The binder covers a mostly helical patch of 7,8-dihydroneopterin aldolase from Opitutaceae, where acidic and basic side chains lie beside small nonpolar ones. The binder is a nanobody, with binding loops CDR1, CDR2 and CDR3.

Target sequence: MSTDSITLSRMRFHSCHGALPEEKTRPQPWEVTVTLELPLDEAGRTDDLEKTIDYRRIHEAARAVMEGPPVNLVETLACRIAEDLLRAFAQVRAVSVDVTKLKPPVDFDFDGLKARVRRERK

Starting binder: QVQLQESGGGSVQAGGSLTLSCAASGYPFSIYDTGWFRQAPGKENEGVAAIIAFGRDTTYADSVKGRFTISRDNAKDTVYLRMNSLKPEDTAIYYCASAVKFKLKPDTVEYWGQGTQVTVSS

Structure prediction before any mutation:
Amino acid sequence: MSTDSITLSRMRFHSCHGALPEEKTRPQPWEVTVTLELPLDEAGRTDDLEKTIDYRRIHEAARAVMEGPPVNLVETLACRIAEDLLRAFAQVRAVSVDVTKLKPPVDFDFDGLKARVRRERK
Amino acid sequence: QVQLQESGGGSVQAGGSLTLSCAASGYPFSIYDTGWFRQAPGKENEGVAAIIAFGRDTTYADSVKGRFTISRDNAKDTVYLRMNSLKPEDTAIYYCASAVKFKLKPDTVEYWGQGTQVTVSS
């Protein structure tokens, strides 16, 4: 049986994360995508807000981490968002989080650094 | 470890004021609704006030409307209950409570605090 999901795509933030000292005080562009895997059949059948997840709370979970205290790693941001979402929403079977550092401070010509994490409810 | 720690309780004369605080830790506070319940001697738990995670939406029991104000400070992971025009019937143990969907009913609460005593004398 396929797994239903809700996705908030490419939420944009300007935040101070990174291992270099200047990265902790100078905002950089970031993108975050969150996918929550949960059954949607009851919400879709009943048109009942109480049967789904308020996407504003999904955005707030991402915002709280991305606009919170600076961290070193893209991986840290993705892991924290995923763990917070899985804790908050008992009906969610799995969470996938993509965090993209759009302009890392390197000379390479590429479209940024992305970490993707997935956490399942066990 | 989830912890809700109340403070600010005490004794006051009727007509006086108190401000209760609830410091939260161990969970993603910013995506949870938070509020206050109270239990007077020999009475059932009563929902007092709630504030949602985002926006400024608040809910109050009819018995405290106009006298009590709930607020939150996300920088300190803290919720406040400012209680004015206190009456002897406000005497109770006050409990901080938190849940993703908060409805001022005890069965909706996910996390409870330890309680703080408020005593209002005639």

Numbering runs sequentially along each chain, not by an antibody scheme. All structures and effects of substitutions here are computed, not measured. Each step is compared with the working design, the best so far. Residues belong to the binder unless marked as the target's.

Q: Is Y27D/S30T predicted to hurt binding?

A: Yes, it is predicted to hurt, and both are dropped. In CDR1, Tyr27 grazes target Arg87, while Ser30 hydrogen-bonds to and rests against target Glu60. The variant has no reliable pose, so neither substitution can be singled out.

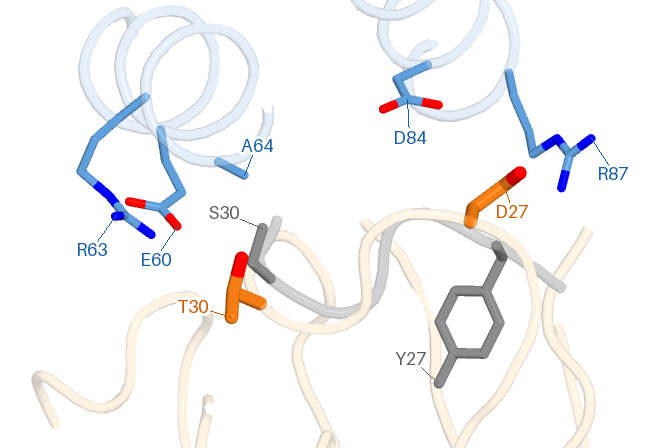
Y27D/S30T overlaid on the earlier pose near target Glu60 and Arg87, with old side chains gray, new ones orange and target residues blue. The close-ups each come from a single predicted structure, whose polar contacts are dashed; the discussion ignores those that don't recur across predictions.

Q: How would you characterise the predicted impact of S30T/E110Q on the bound state?

A: The modelled bound state is stabilised, and both join the working design. Thr30 preserves serine's hydroxyl and its contacts with target Glu60. In CDR3, Glu110 has no steady partner, but Gln110 hydrogen-bonds to the backbone of target Ala88, plausibly because an amide can donate where a carboxylate cannot. Phe54 gains contact with target Glu60, while Gly26 lets go of target Arg87 and Ile31 of target Ala88. Since Thr30 fits here, Y27D is the likelier problem in the previous step.

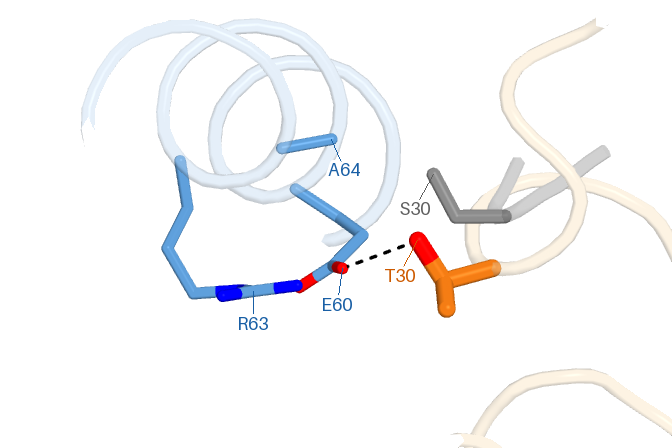
S30T beside target Glu60, Arg63 and Ala64.

Q: Does T30K/I31Y/D33E make the modelled association less stable?

A: Yes, predicted association becomes much less stable, and the set is discarded. These CDR1 positions supply Thr30's hydrogen bond to target Glu60, Ile31's packing on target Glu60 and Ala61, and Asp33's salt bridge to target Arg57. Every replacement is larger, so crowding is possible, but no dependable pose emerges to show it.

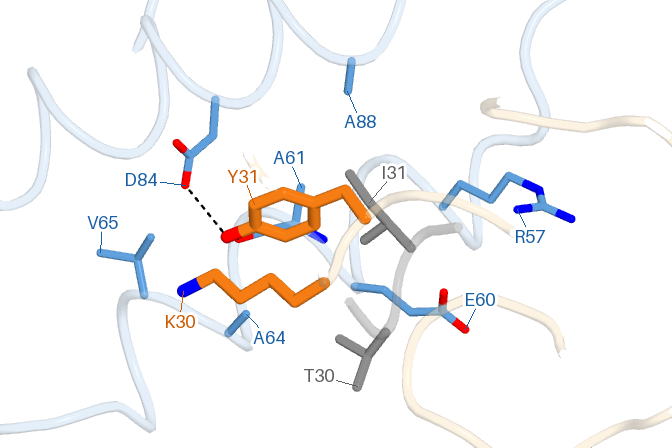
I31Y and T30K near target Arg57, Glu60 and Ala61.

Q: What is the call on F54I/G55D: keep, cut, or indifferent?

A: Keep; predicted binding improves. In CDR2, Ile54 retains phenylalanine's packing on target Arg56 and Arg57, though not on target Glu60. Gly55 has no steady contact, whereas Asp55 brushes target Arg56, where a negative charge may help. Gly26 regains its backbone hydrogen bond to target Arg87, and Lys101 loses packing on target Glu50.

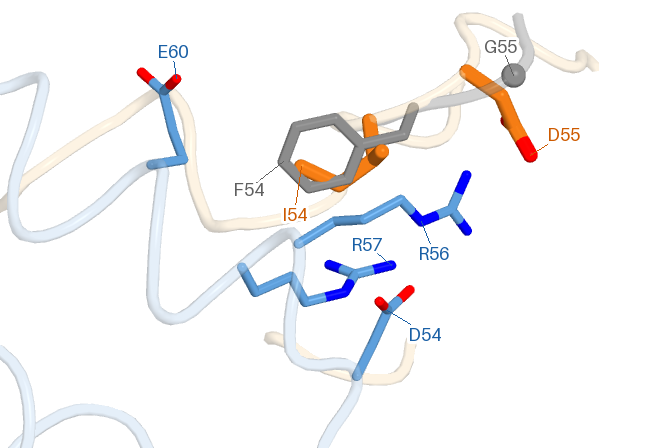
F54I/G55D beside target Arg56, Arg57 and Glu60.

Q: Is P28D/I31T/Y111L expected to hurt binding?

A: Yes, predicted binding suffers badly, and none is retained. Pro28 rests on target Asp84, Ile31 on target Arg57, Glu60 and Ala61, and CDR3's Tyr111 only skims target Arg87. The variant's placement is uncertain. Asp28 may repel target Asp84, and Thr31 offers less nonpolar surface, but these remain guesses.

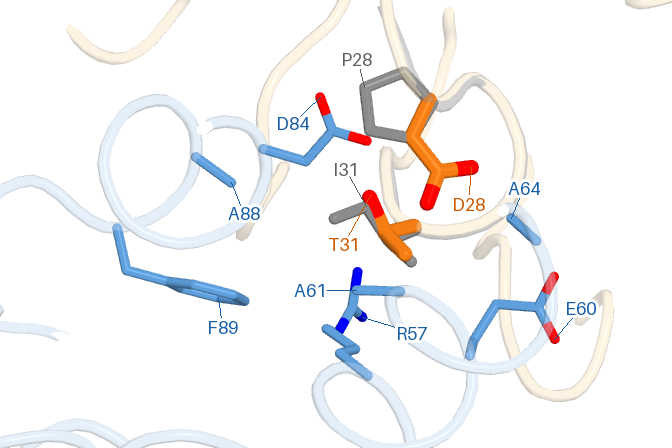
I31T and P28D overlaid on the earlier pose near target Glu60, Ala61 and Asp84.

Q: What does Y32F/V100W do to the modelled bound state?

A: The modelled bound state is strongly destabilised, so the working design stands. Tyr32 in CDR1 lies against target Ala88. Val100 in CDR3 nestles against target Ala88 and Phe89, its backbone hydrogen-bonding to target Arg57. The variant finds no convincing pose, perhaps because tryptophan is too bulky for valine's place.

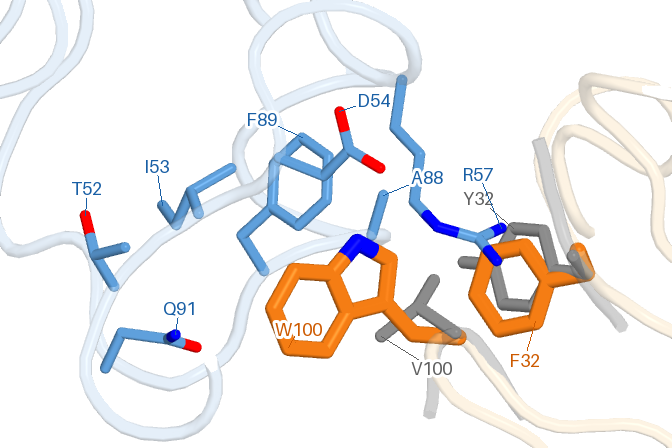
V100W and Y32F near target Arg57, Ala88 and Phe89.

Q: Does P28T/I52D/K101N make the predicted association less stable?

A: No, predicted association becomes more stable, and all are carried forward. Thr28 replaces proline's packing with a hydrogen bond to target Asp84. In CDR2, Asp52 turns isoleucine's glancing contact with target Arg57 into a salt bridge. Asn101 hydrogen-bonds to target Glu50, replacing lysine's bonds to the backbone of target Glu50 and Thr52. Ile54 also reaches target Glu60, while Gly26 releases target Arg87. Better polar pairing probably explains the gain, though each substitution's share is unknown.

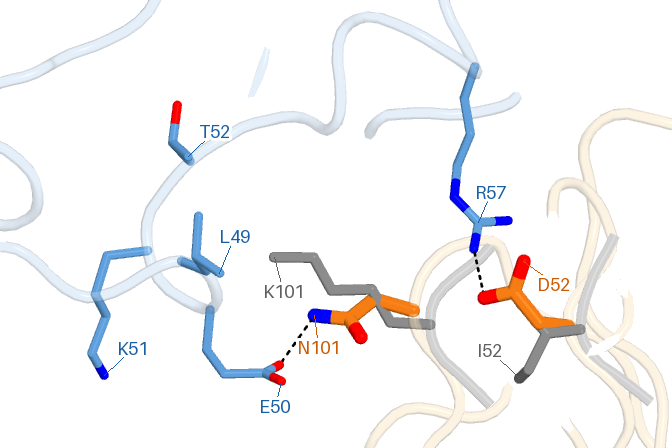
K101N and I52D near target Glu50, Thr52 and Arg57.

Q: Keep, cut, or indifferent on D55E/N101P?

A: Cut; predicted binding worsens. Asp55 by now forms a salt bridge with target Arg56, which Glu55 preserves while adding packing. Proline cannot donate a hydrogen bond, and Pro101 gives up target Glu50 for a faint touch on target Arg57. That loss is the likelier cause, although Ile54 also leaves target Glu60 and Val100 gains packing on target Arg57.

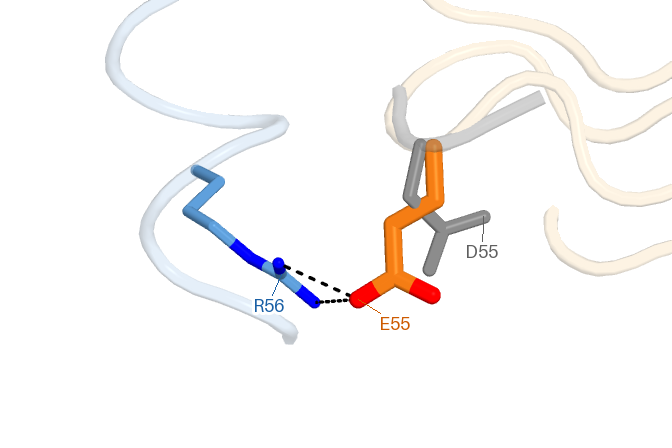
D55E beside target Arg56.

Q: Does D57S/V100A hurt the computed binding?

A: No, predicted binding is essentially unchanged, and the pair is not adopted. Position 57 in CDR2 has no lasting contact as aspartate or serine. Ala100 keeps valine's backbone bond to target Arg57 and its packing on target Ala88 and Phe89, suggesting that a small nonpolar side chain suffices.

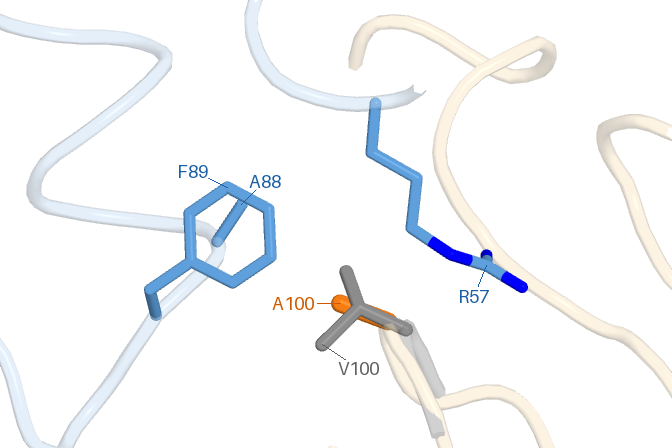
V100A beside target Arg57, Ala88 and Phe89.

Q: How would you describe the predicted effect of D33S/D52E on the bound state?

A: The modelled bound state is greatly destabilised, and both are rejected. Asp33 and Asp52 each form a salt bridge with target Arg57. Glu52 maintains its bridge, but short, neutral Ser33 hardly reaches the arginine. Losing the charge at 33 probably matters most, though the longer glutamate may also fit less well.

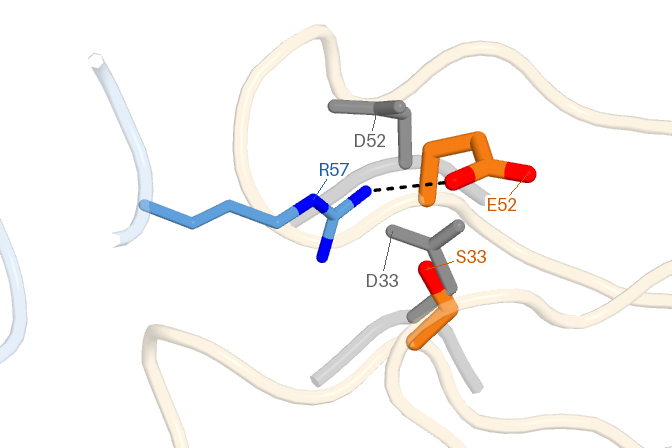
D33S/D52E beside target Arg57.

Q: Does T34M/V100A make the modelled association less stable?

A: No, predicted stability is about the same, and the working design stays. Neither Thr34 nor Met34 in CDR1 steadily engages the target. Ala100 again reproduces valine's contacts with target Arg57, Ala88 and Phe89, supporting the idea that this site tolerates a smaller residue.

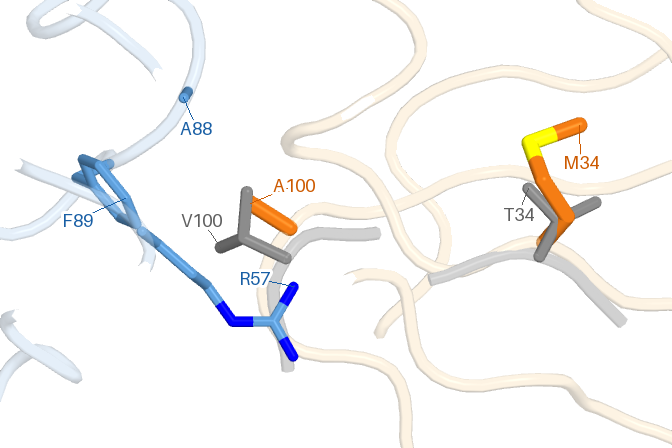
T34M/V100A with target Arg57, Ala88 and Phe89.

Q: What is the call on I31E/A53G/I54L: keep, cut, or indifferent?

A: Cut; predicted binding worsens sharply. Ile31 rests on target Ala61 and bonds through its backbone to target Arg57. Ala53 in CDR2 grazes that arginine, and Ile54 lies across target Arg56, Arg57 and Glu60. No trustworthy pose remains. Glu31 would put charge against a nonpolar spot near target Glu60, a plausible but unisolated cause.

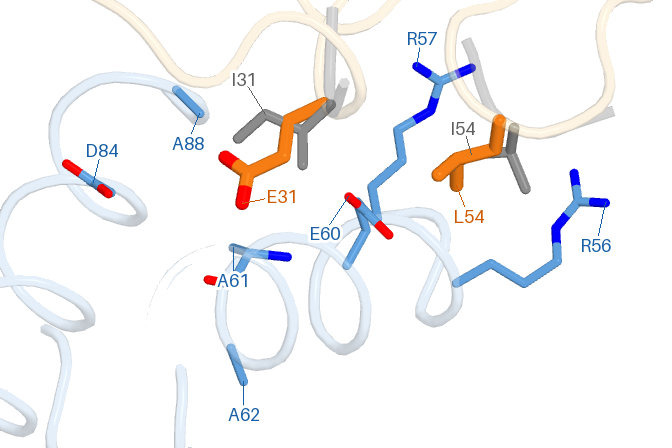
I31E and I54L overlaid on the earlier pose near target Arg56, Arg57, Glu60 and Ala61.

Q: Is R56G/T108S predicted to hurt binding?

A: No, predicted binding hardly moves, and neither is taken up. The binder's Arg56 in CDR2 and Thr108 in CDR3 make no steady target contact, and nor do their replacements, which probably explains the flat result.

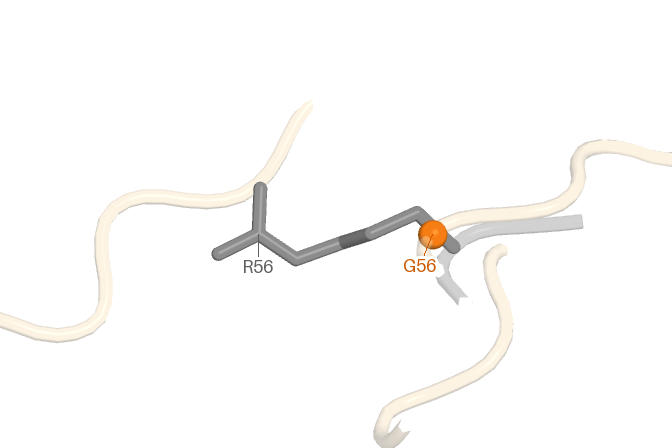
R56G, with no target residue close enough to draw.

Q: How does Y32F/D52S affect the computed bound state?

A: The modelled bound state is destabilised, and both are left behind. Phe32 packs on target Ala88 as tyrosine does. Ser52, however, trades the salt bridge to target Arg57 for a marginal contact, and Ile54 slips off target Glu60. The lost charge is the likelier cause. Phe32's intact packing also points toward Trp100 as the trouble in Y32F/V100W.

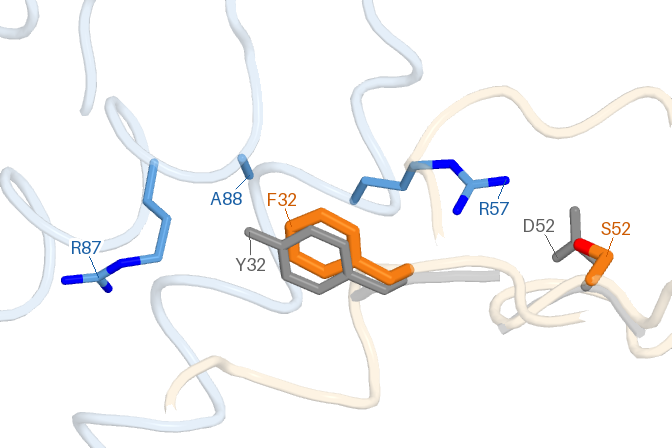
Y32F/D52S near target Arg57, Arg87 and Ala88.

Q: Does A53H/K103F make the predicted association less stable?

A: Yes, predicted association becomes far less stable, and the pair is set aside. His53 presses on target Arg57, which alanine only brushes. Meanwhile Asp52 loses its salt bridge, and Ile54 its packing on target Arg56 and Arg57. Position 103 in CDR3 scarcely meets target Glu50 as lysine or phenylalanine, so histidine displacing its neighbours is the more plausible explanation.

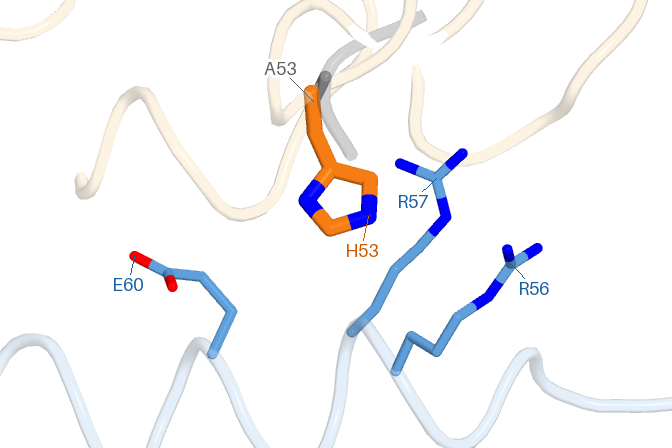
A53H beside target Arg56, Arg57 and Glu60.

The best design overall carries P28T/S30T/I52D/F54I/G55D/K101N/E110Q. Its predicted binding is far better than the starting design's, with moderate confidence in the modelled interface.

Final binder: QVQLQESGGGSVQAGGSLTLSCAASGYTFTIYDTGWFRQAPGKENEGVAAIDAIDRDTTYADSVKGRFTISRDNAKDTVYLRMNSLKPEDTAIYYCASAVNFKLKPDTVQYWGQGTQVTVSS

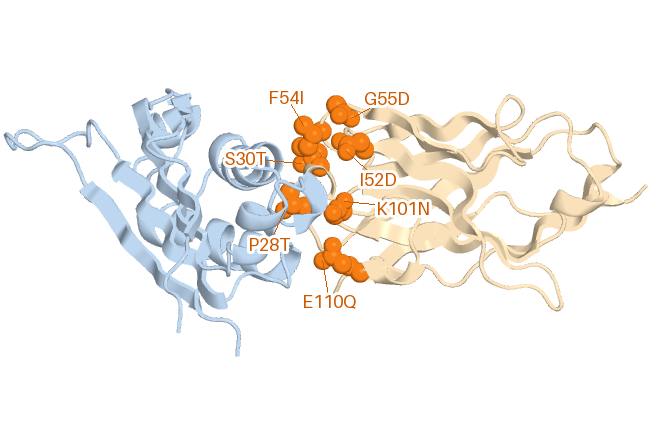
The final complex, with the target pale blue, the binder pale orange and side chains that differ from the start as orange spheres.

The predictions favor a binder built around target Arg57, with acidic side chains at 33 and 52 and backbone hydrogen bonds from 31 and 100. Another acid at 55 pairs with target Arg56. Around this centre they favor neutral hydrogen-bond donors: Thr28 for target Asp84, Thr30 for target Glu60, Asn101 for target Glu50 and Gln110 for the backbone of target Ala88. Nonpolar packing comes from Ile31 on target Ala61, Ile54 along target Arg56, Arg57 and Glu60, an aromatic ring at 32 on target Ala88, and valine or alanine at 100 against target Ala88 and Phe89.

The predictions disfavor removing the charge at 33 or 52, adding bulk at 53 or 100, replacing Ile31, and placing proline at 101 or aspartate at 27 or 28. Each of these warnings is an inference from substitutions made in combination.